A loop tryptophan, touched by both chains of an antibody Fv, marks this site on a pectinesterase catalytic domain-containing protein from flowering plants (Mesangiospermae). The structures and the effects on binding are all computational predictions, not experimental measurements.

Target: MSTADQSVFHRCRFDGFQDTLYAHSNRQLYRECDIIGTVDFMFGNSAVVFQNCNILPRQPMANQQNTITAQGKVDPNQNTGISIQNCTISPYGNLSSSLKTYLGRPWKNYSTTVFMHSQIGSLVHPTGWLPWTGNTAPSTIFYSEYKNVGPGSSMKDRVKWKGLRNISDKEAKKFTVKEFINGGKWISDAGVSYKSGL

Starting Fv: VH: EVQLVESGGGLVQPGGSLRLSCAASGFTYIKAETHWVRQAPGKGLEWVAGIELFDGSTYYADSVKGRFTISADTSKNTAYLQMNSLRAEDTAVYYCARQVDLPQEIREYWGQGTLVTVSS VL: DIQMTQSPSSLSASVGDRVTITCRASQDIDISLAWYQQKPGKAPKLLISWASSLQSGVPSRFSGSGSGTDFTLTISSLQPEDFATYYCQQDFRGKRTFGQGTKVEIK

This is the structural model for those sequences.
């Protein structure tokens, strides 16, 4: 669990199963980290950027499906969300052929998650996202996949949710280290190399 | 299996205070909420207060805001409702409910209720 | 606070009837609506979450629909055990509000 404001994690390994990484609150950057898990393994309601990380879903327990993110924004006036920039999503070990892996699911009504400039492996199910319950999601969520690559990046068969949005370059910039977590004002103190924009 | 047991109800004079407890047994799960819901005799359900276990955020009905305080002690798996400046209209059975946001499923568990009577 | 208004306040119906209860929110709550059943002397039971998602163990004769401000609970073929009071409840933005309830009586 990470609760400190303005935290930087560089070249760390977070190795777990369900709920591996809880980004509790405040502004955070994860750079060049390995994040391994199964169900909701990147979750919370901070303003957080994962940059140049390896995101590694592993084989879960029987009858489970993998969900990478579970973002918890409840209040539209909070500037919180999960931004995944220039990351690689690929298997940790061998995954059974029947296992379904999803980019995320909406834990709260304003759940906000963006994958941008990331390499998405074939493990990601073509529908991409999983409802929390039932067969749909609140229209108030903000999900987006912006200029991703790899065999799992096709938008052809994605869910048809109102909250899964095509975004412009201008909109994508709002989820960068510079704009989303105001990183230029505090990250340099950590001595970590990072990309401030797109 | 999650089980919820309320305690702390009773008779209290107007202006007095009571503290209700909601002890949960079984699985602890951070993606959960605890809520207090009351029901006056012969009346409908009224939500009173809620707490998000993952970050401690609290919410109150307008009818109790400023008088009641919800809190939780995760080490004891127990939630509390501190009720101050009680009024006759606060007389009700008080239920605690826990919503658990499981993968692909929302579950909600309810206690049996505890009676609060505010009377001279 | 967001007000929830149910209609009707009560109804009588026969076993096998289709029963419809409506709920209106005072503002747009998207799909953030739940339906509860309560029998006398018992705690409420969650039937439906997110407007239409049926809870595990709830019979398929129950269904929910709607979004925005107008919501409907339907019992497709009323059974004797469905005699109860039904509540809608919004949970938009963390606060909850119940409707006033609808009492369903068997003729």
């Amino acid at each position: 669990m990470s609760t400190a404001d303005q935290s930087v994690f560089h070249r760390c390994r977070f190795d777990g199963f369900q709920d591996t990484l809880y980004a509790h609150s405040n502004r955070q950057l994860y750079r060049e980290c390995d994040i391994i898990g199964t169900v909701d393994f990147m979750f919370g309601n901070s303003a957080v950027v994962f940059q140049n990380c390896n995101i590694l879903p592993r084989q879960p327990m029987a009858n489970q499906q993998n969900t990478i993110t579970a973002q918890g924004k409840v209040d539209p006036n909070q500037n919180t969300g999960i931004s995944i920039q220039n990351c690689t999503i690929s298997p940790y070990g061998n995954l059974s052929s029947s296992l379904k892996t999803y980019l995320g699911r909406p834990w709260k009504n304003y759940s906000t998650t963006v994958f941008m400039h990331s390499q998405i492996g074939s493990l990601v199910h073509p529908t991409g996202w999983l409802p929390w319950t039932g067969n749909t999601a609140p229209s108030t969520i903000f999900y987006s996949e912006y200029k991703n690559v790899g065999p799992g990046s096709s938008m052809k068969d994605r869910v048809k949710w109102k909250g899964l949005r095509n975004i412009s370059d201008k909109e994508a910039k709002k989820f960068t280290v510079k704009e989303f977590i105001n990183g230029g004002k505090w990250i340099s103190d950590a001595g970590v190399s990072y990309k401030s924009g797109l | 299996e999650v089980q919820l047991v309320e305690s702390g109800g009773g008779l209290v004079q107007p202006g007095g205070s009571l503290r209700l407890s909601c002890a949960a047994s079984g699985f602890t799960y951070i993606k959960a909420e605890t809520h207090w819901v009351r029901q006056a005799p012969g009346k409908g359900l009224e939500w009173v207060a809620g707490i998000e276990l993952f970050d401690g955020s609290t919410y109150y009905a307008d009818s109790v805001k400023g008088r009641f305080t919800i809190s939780a002690d995760t080490s004891k798996n127990t939630a509390y409702l501190q009720m101050n400046s009680l009024r006759a209209e606060d007389t009700a059975v008080y239920y605690c409910a826990r919503q658990v946001d499981l993968p692909q499923e929302i579950r909600e568990y309810w206690g049996q209720g505890t009676l609060v009577t505010v009377s001279s | 606070d967001i007000q929830m208004t149910q209609s009707p306040s009560s109804l009588s119906a026969s076993v096998g009837d289709r029963v419809t209860i409506t709920c209106r929110a005072s503002q747009d709550i998207d799909i953030s609506l739940a339906w509860y059943q309560q029998k006398p002397g018992k705690a409420p039971k969650l039937l439906i979450s997110w407007a239409s998602s049926l809870q595990s163990g709830v019979p398929s004769r129950f269904s929910g629909s709607g979004s925005g401000t107008d919501f409907t609970l339907t019992i497709s073929s009323l059974q004797p055990e469905d005699f109860a009071t039904y509540y809608c409840q919004q949970d938009f933005r963390g606060k909850r509000t119940f409707g006033q309830g609808t009492k369903v009586e068997i003729k």

Numbering runs sequentially along each chain, not by an antibody scheme. Binder residues are labeled heavy or light, and all others belong to the target, including that tryptophan, W132. Each mutant is made from, and compared with, the best design so far: the incumbent.

## Light F92I

Light F92I, in CDR-L3, is favored by the calculation and becomes the incumbent. The phenylalanine rests against target Y110. Isoleucine keeps that contact and also meets N109, while the backbones of light I92 and light D91 gain hydrogen bonds to N109. The smaller, branched side chain probably lets the loop settle against this asparagine.

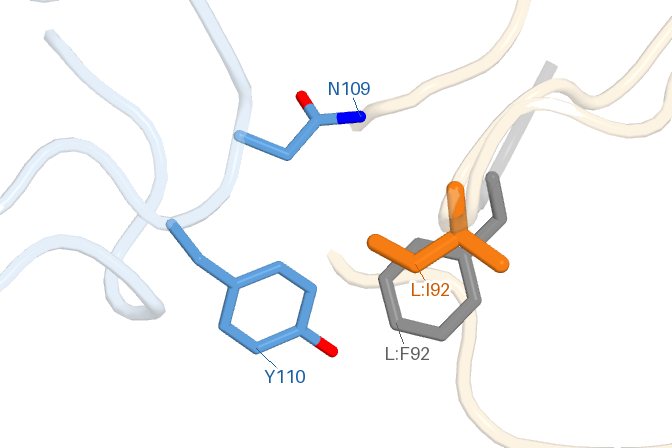
Light F92I with target N109 and Y110, showing the old side chain in gray, the new in orange and target residues in blue. Here and below, any dashes link polar atoms that lie close in one sampled model; the text counts only contacts that most of the models share.

## Heavy K31H

The calculation strongly disfavors heavy K31H, in CDR-H1. Lysine forms salt bridges with target D19 and D40 and lies against F43, W107 and W132. Histidine yields no reliable model of the complex. Shorter and mostly uncharged, it presumably cannot satisfy these acids.

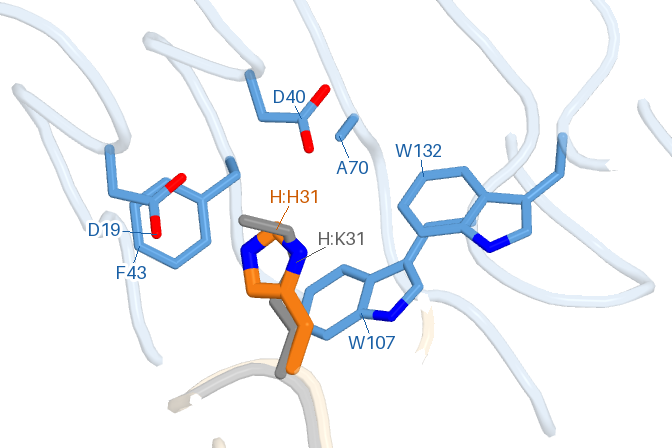
Heavy K31H among target D19, D40, F43, W107 and W132.

## Heavy Y29L

Heavy Y29L, in the same loop, is strongly disfavored. Tyrosine hydrogen-bonds to target Q18, whereas leucine finds no lasting partner. Heavy D101 also loses its salt bridge to K108, and heavy P103 its contact with R105, suggesting that the tyrosine helps position neighboring CDR-H3.

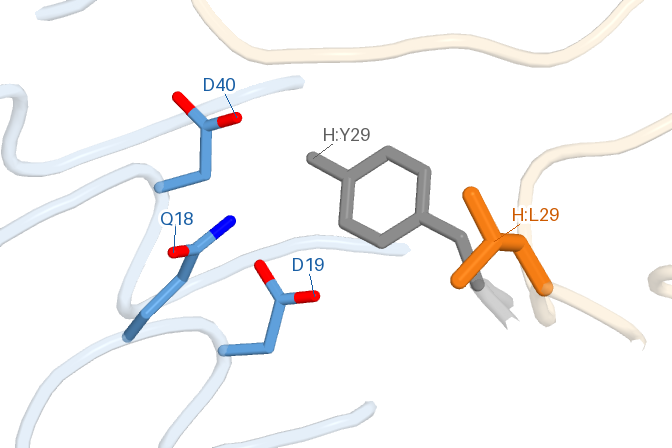
Heavy Y29L near target Q18, D19 and D40.

## Light G94I

The calculation is indifferent to light G94I, so the incumbent stays. This CDR-L3 glycine only grazes target V74, and isoleucine packs against it. There is evidently room for a hydrophobic side chain, but filling it brings no predicted benefit.

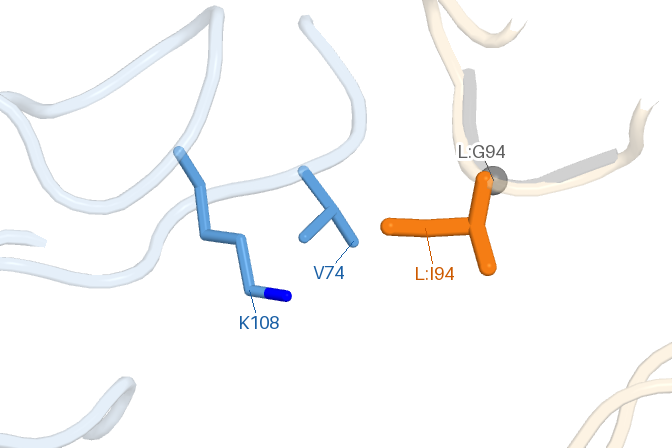
Light G94I with target V74 and K108.

## Heavy K31E

Heavy K31E is disfavored by a wide margin. The Fv cannot be placed with confidence, so its new contacts are unknown. Repulsion is a likely cause, since glutamate brings a negative charge to where lysine pairs with target D19 and D40.

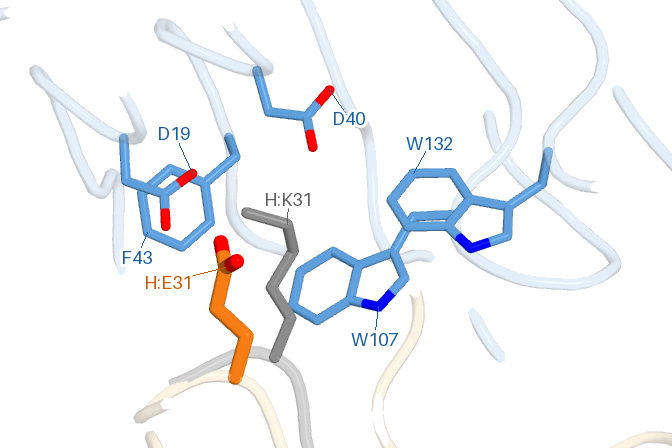
Heavy K31E, laid onto the incumbent's pose, with target D19, D40, F43, W107 and W132.

## Light R93I

Light R93I, in CDR-L3, is neither favored nor disfavored and is not retained. Arginine leans on target P76, and isoleucine extends the contact to D75 and Y110. The positive charge appears dispensable, yet broader packing offers no net gain.

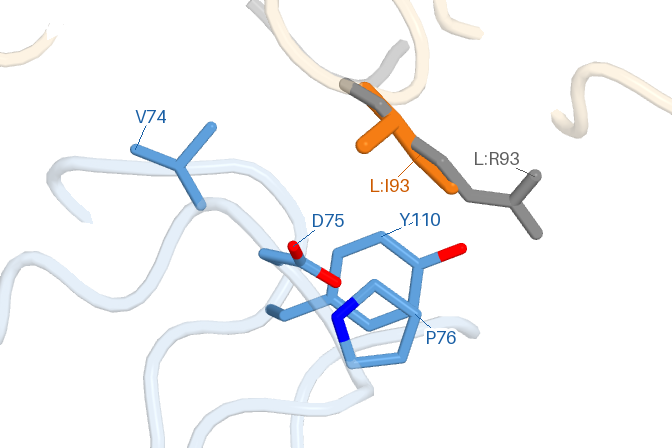
Light R93I beside target V74, D75, P76 and Y110.

## Heavy E105D

Heavy E105D leaves the prediction essentially unchanged, and glutamate stays. Either acid at this CDR-H3 position merely brushes target W132, so shortening the side chain probably has little to disturb.

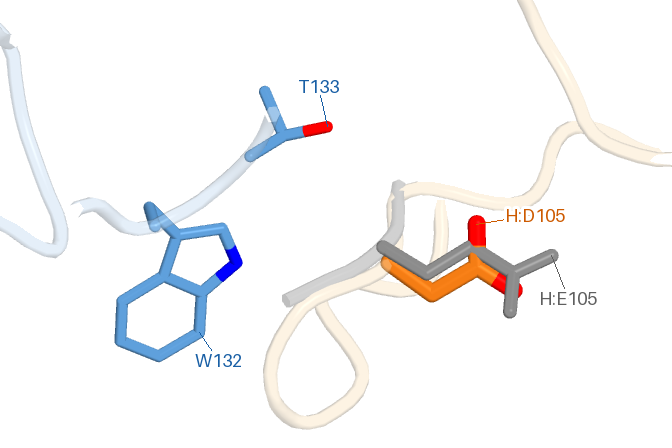
Heavy E105D near target W132 and T133.

## Light D30S

The replacement light D30S, in CDR-L1, is neutral in the calculation and is set aside. Aspartate lies along target P138, S139 and T140, hydrogen-bonding to the side chain and backbone of S139. Serine gives up the packing but preserves those bonds, while light I31 gains contact with A137. A small polar residue seems sufficient.

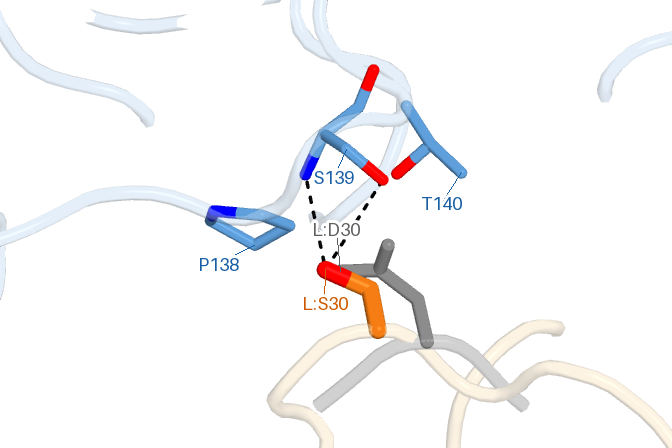
Light D30S alongside target P138, S139 and T140.

## Heavy F54S

Heavy F54S, in CDR-H2, comes out about level with the incumbent, which stands. Phenylalanine contacts target Y22, N45 and W107. Serine loses N45 but still touches both aromatics, keeps the backbone hydrogen bonds to Y22 and H24, and adds a side-chain bond to Y22. Elsewhere, light S53 loses its packing against T133 and its bond to the G134 backbone. Gains and losses may roughly cancel.

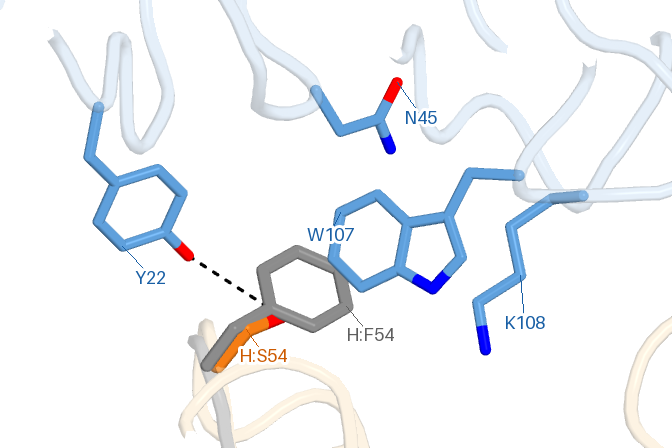
Heavy F54S with target Y22, N45, W107 and K108.

## Light D30Y

Light D30Y is heavily disfavored. Tyrosine lies against target T136, A137 and P138, without the hydrogen bonds to S139 that aspartate and serine share, and the Fv shifts. Although heavy P103 now reaches W132, heavy Y29 loses its bond to Q18, heavy I30 its packing with F43, and heavy K31 its packing with D40. The bulky ring plausibly displaces the binder enough to unsettle the other chain.

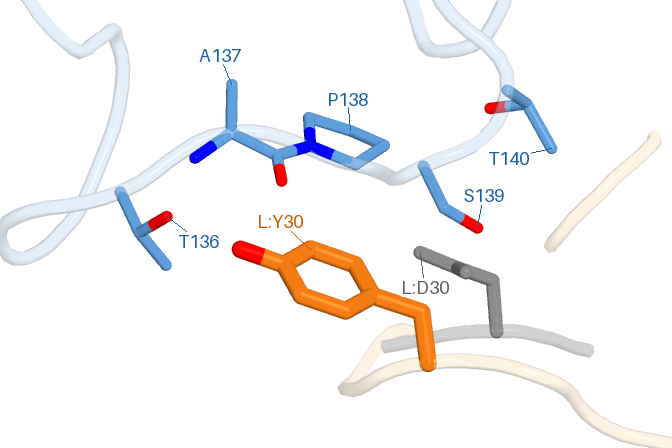
Light D30Y beside target residues T136 through T140.

## Heavy K31Y

The calculation sharply disfavors heavy K31Y. No dependable pose emerges. Tyrosine might suit the aromatic neighbors of the lysine, but it cannot form salt bridges with target D19 and D40. Together with histidine and glutamate, it points to a need for a slender side chain with a positive tip.

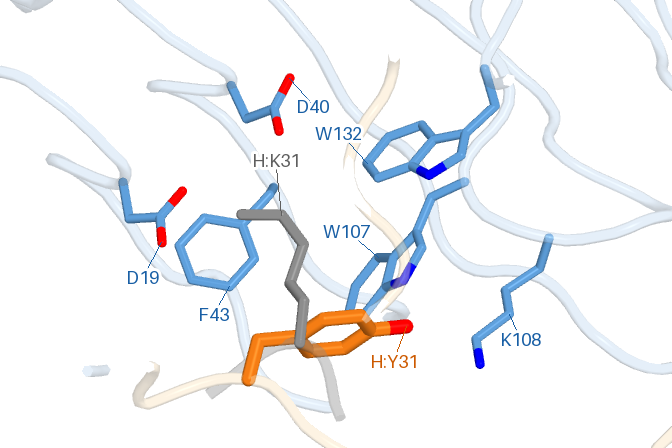
Heavy K31Y, laid onto the incumbent's pose, with target D19, D40, F43, W107, K108 and W132.

## Heavy P103E

Heavy P103E, in CDR-H3, is favored and joins light F92I in the new incumbent. Proline rests on target R105, whereas glutamate makes no persistent contact, so its own interactions do not explain the result.

Its neighbors change, however. Heavy D101 gains a salt bridge to R105, and heavy Q104 packs against V39. Against these gains, heavy D101 approaches the like-charged D40 and loses its hydrogen bond to W107, heavy K31 leaves W132, and heavy Y29 no longer bonds to Q18. Removing proline may free the loop to adopt a better overall arrangement. The Q18 bond thus looks expendable, and is unlikely to explain heavy Y29L by itself.

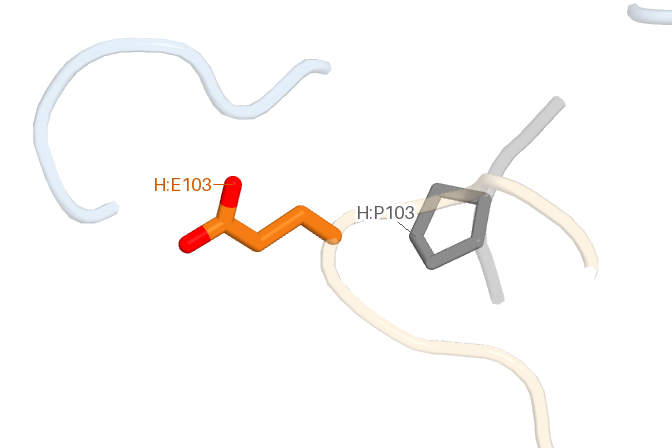
Heavy P103E, with the old binder laid onto the new pose and no target residue near enough to draw.

## Light S49G

Light S49G, a framework replacement, is disfavored. Serine only skims target T133, and glycine has no stable contact. Heavy Q104 loses its packing against Q65, while heavy F54 picks up G44. The local contacts explain little, though serine may help support adjacent CDR-L2.

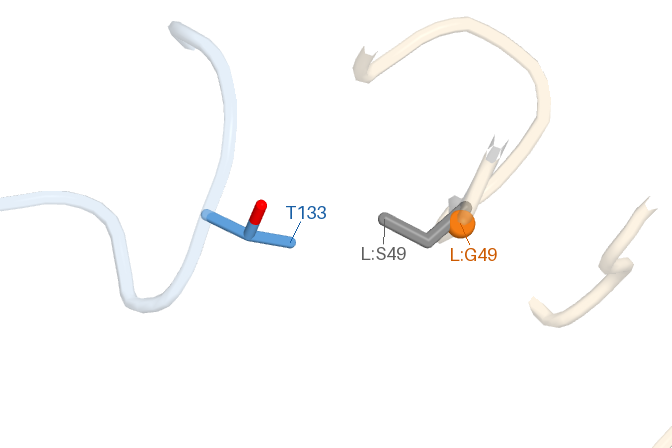
Light S49G near target T133.

## Light D91E

The calculation disfavors light D91E, in CDR-L3. Aspartate bonds through its backbone to target N109, which glutamate scarcely reaches. Light W50 and light I92 also lose their hydrogen bonds to N109, and the latter its packing there. The extra methylene apparently upsets the fit of the light chain around this residue.

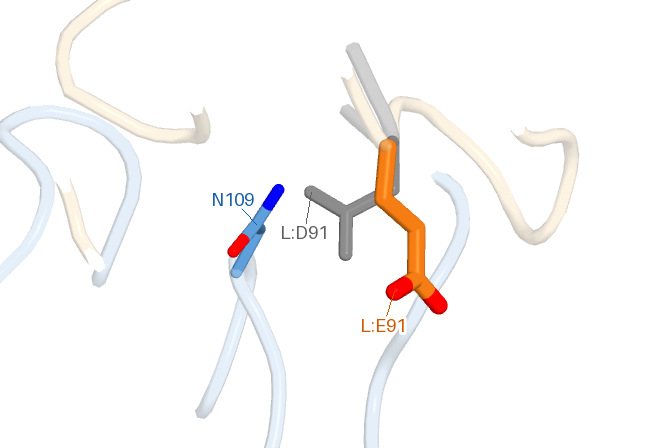
Light D91E with target N109.

## What the target asks of a binder

The best design carries light F92I and heavy P103E. It has a confidently modeled interface and is strongly favored over the start.

Final Fv: VH: EVQLVESGGGLVQPGGSLRLSCAASGFTYIKAETHWVRQAPGKGLEWVAGIELFDGSTYYADSVKGRFTISADTSKNTAYLQMNSLRAEDTAVYYCARQVDLEQEIREYWGQGTLVTVSS VL: DIQMTQSPSSLSASVGDRVTITCRASQDIDISLAWYQQKPGKAPKLLISWASSLQSGVPSRFSGSGSGTDFTLTISSLQPEDFATYYCQQDIRGKRTFGQGTKVEIK

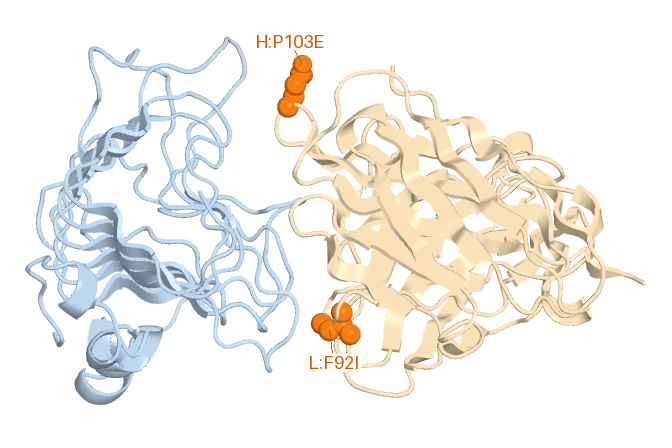
The final complex, with the target pale blue, the binder pale orange, and the side chains from light F92I and heavy P103E as orange spheres.

The predictions favor lysine at heavy 31, reaching past target F43 and W107 to D19 and D40. Acids answer the target's basic residues: heavy E33 and heavy E52 pair with K108, and heavy D101 with R105. Light W50 and heavy I106 supply hydrophobic surface against W132.

Around target N109, the preferred pairing is aspartate at light 91 and isoleucine at light 92. Light 30 calls for a small hydrogen-bonding partner for S139, and heavy 103 does better with glutamate than proline. Heavy 54, heavy 105, light 93 and light 94 tolerate the replacements tried without improving.

For predicted binding, the changes to avoid are loss of the positive charge at heavy 31, a bulky ring at light 30, a longer acid at light 91, leucine at heavy 29 and glycine at light 49.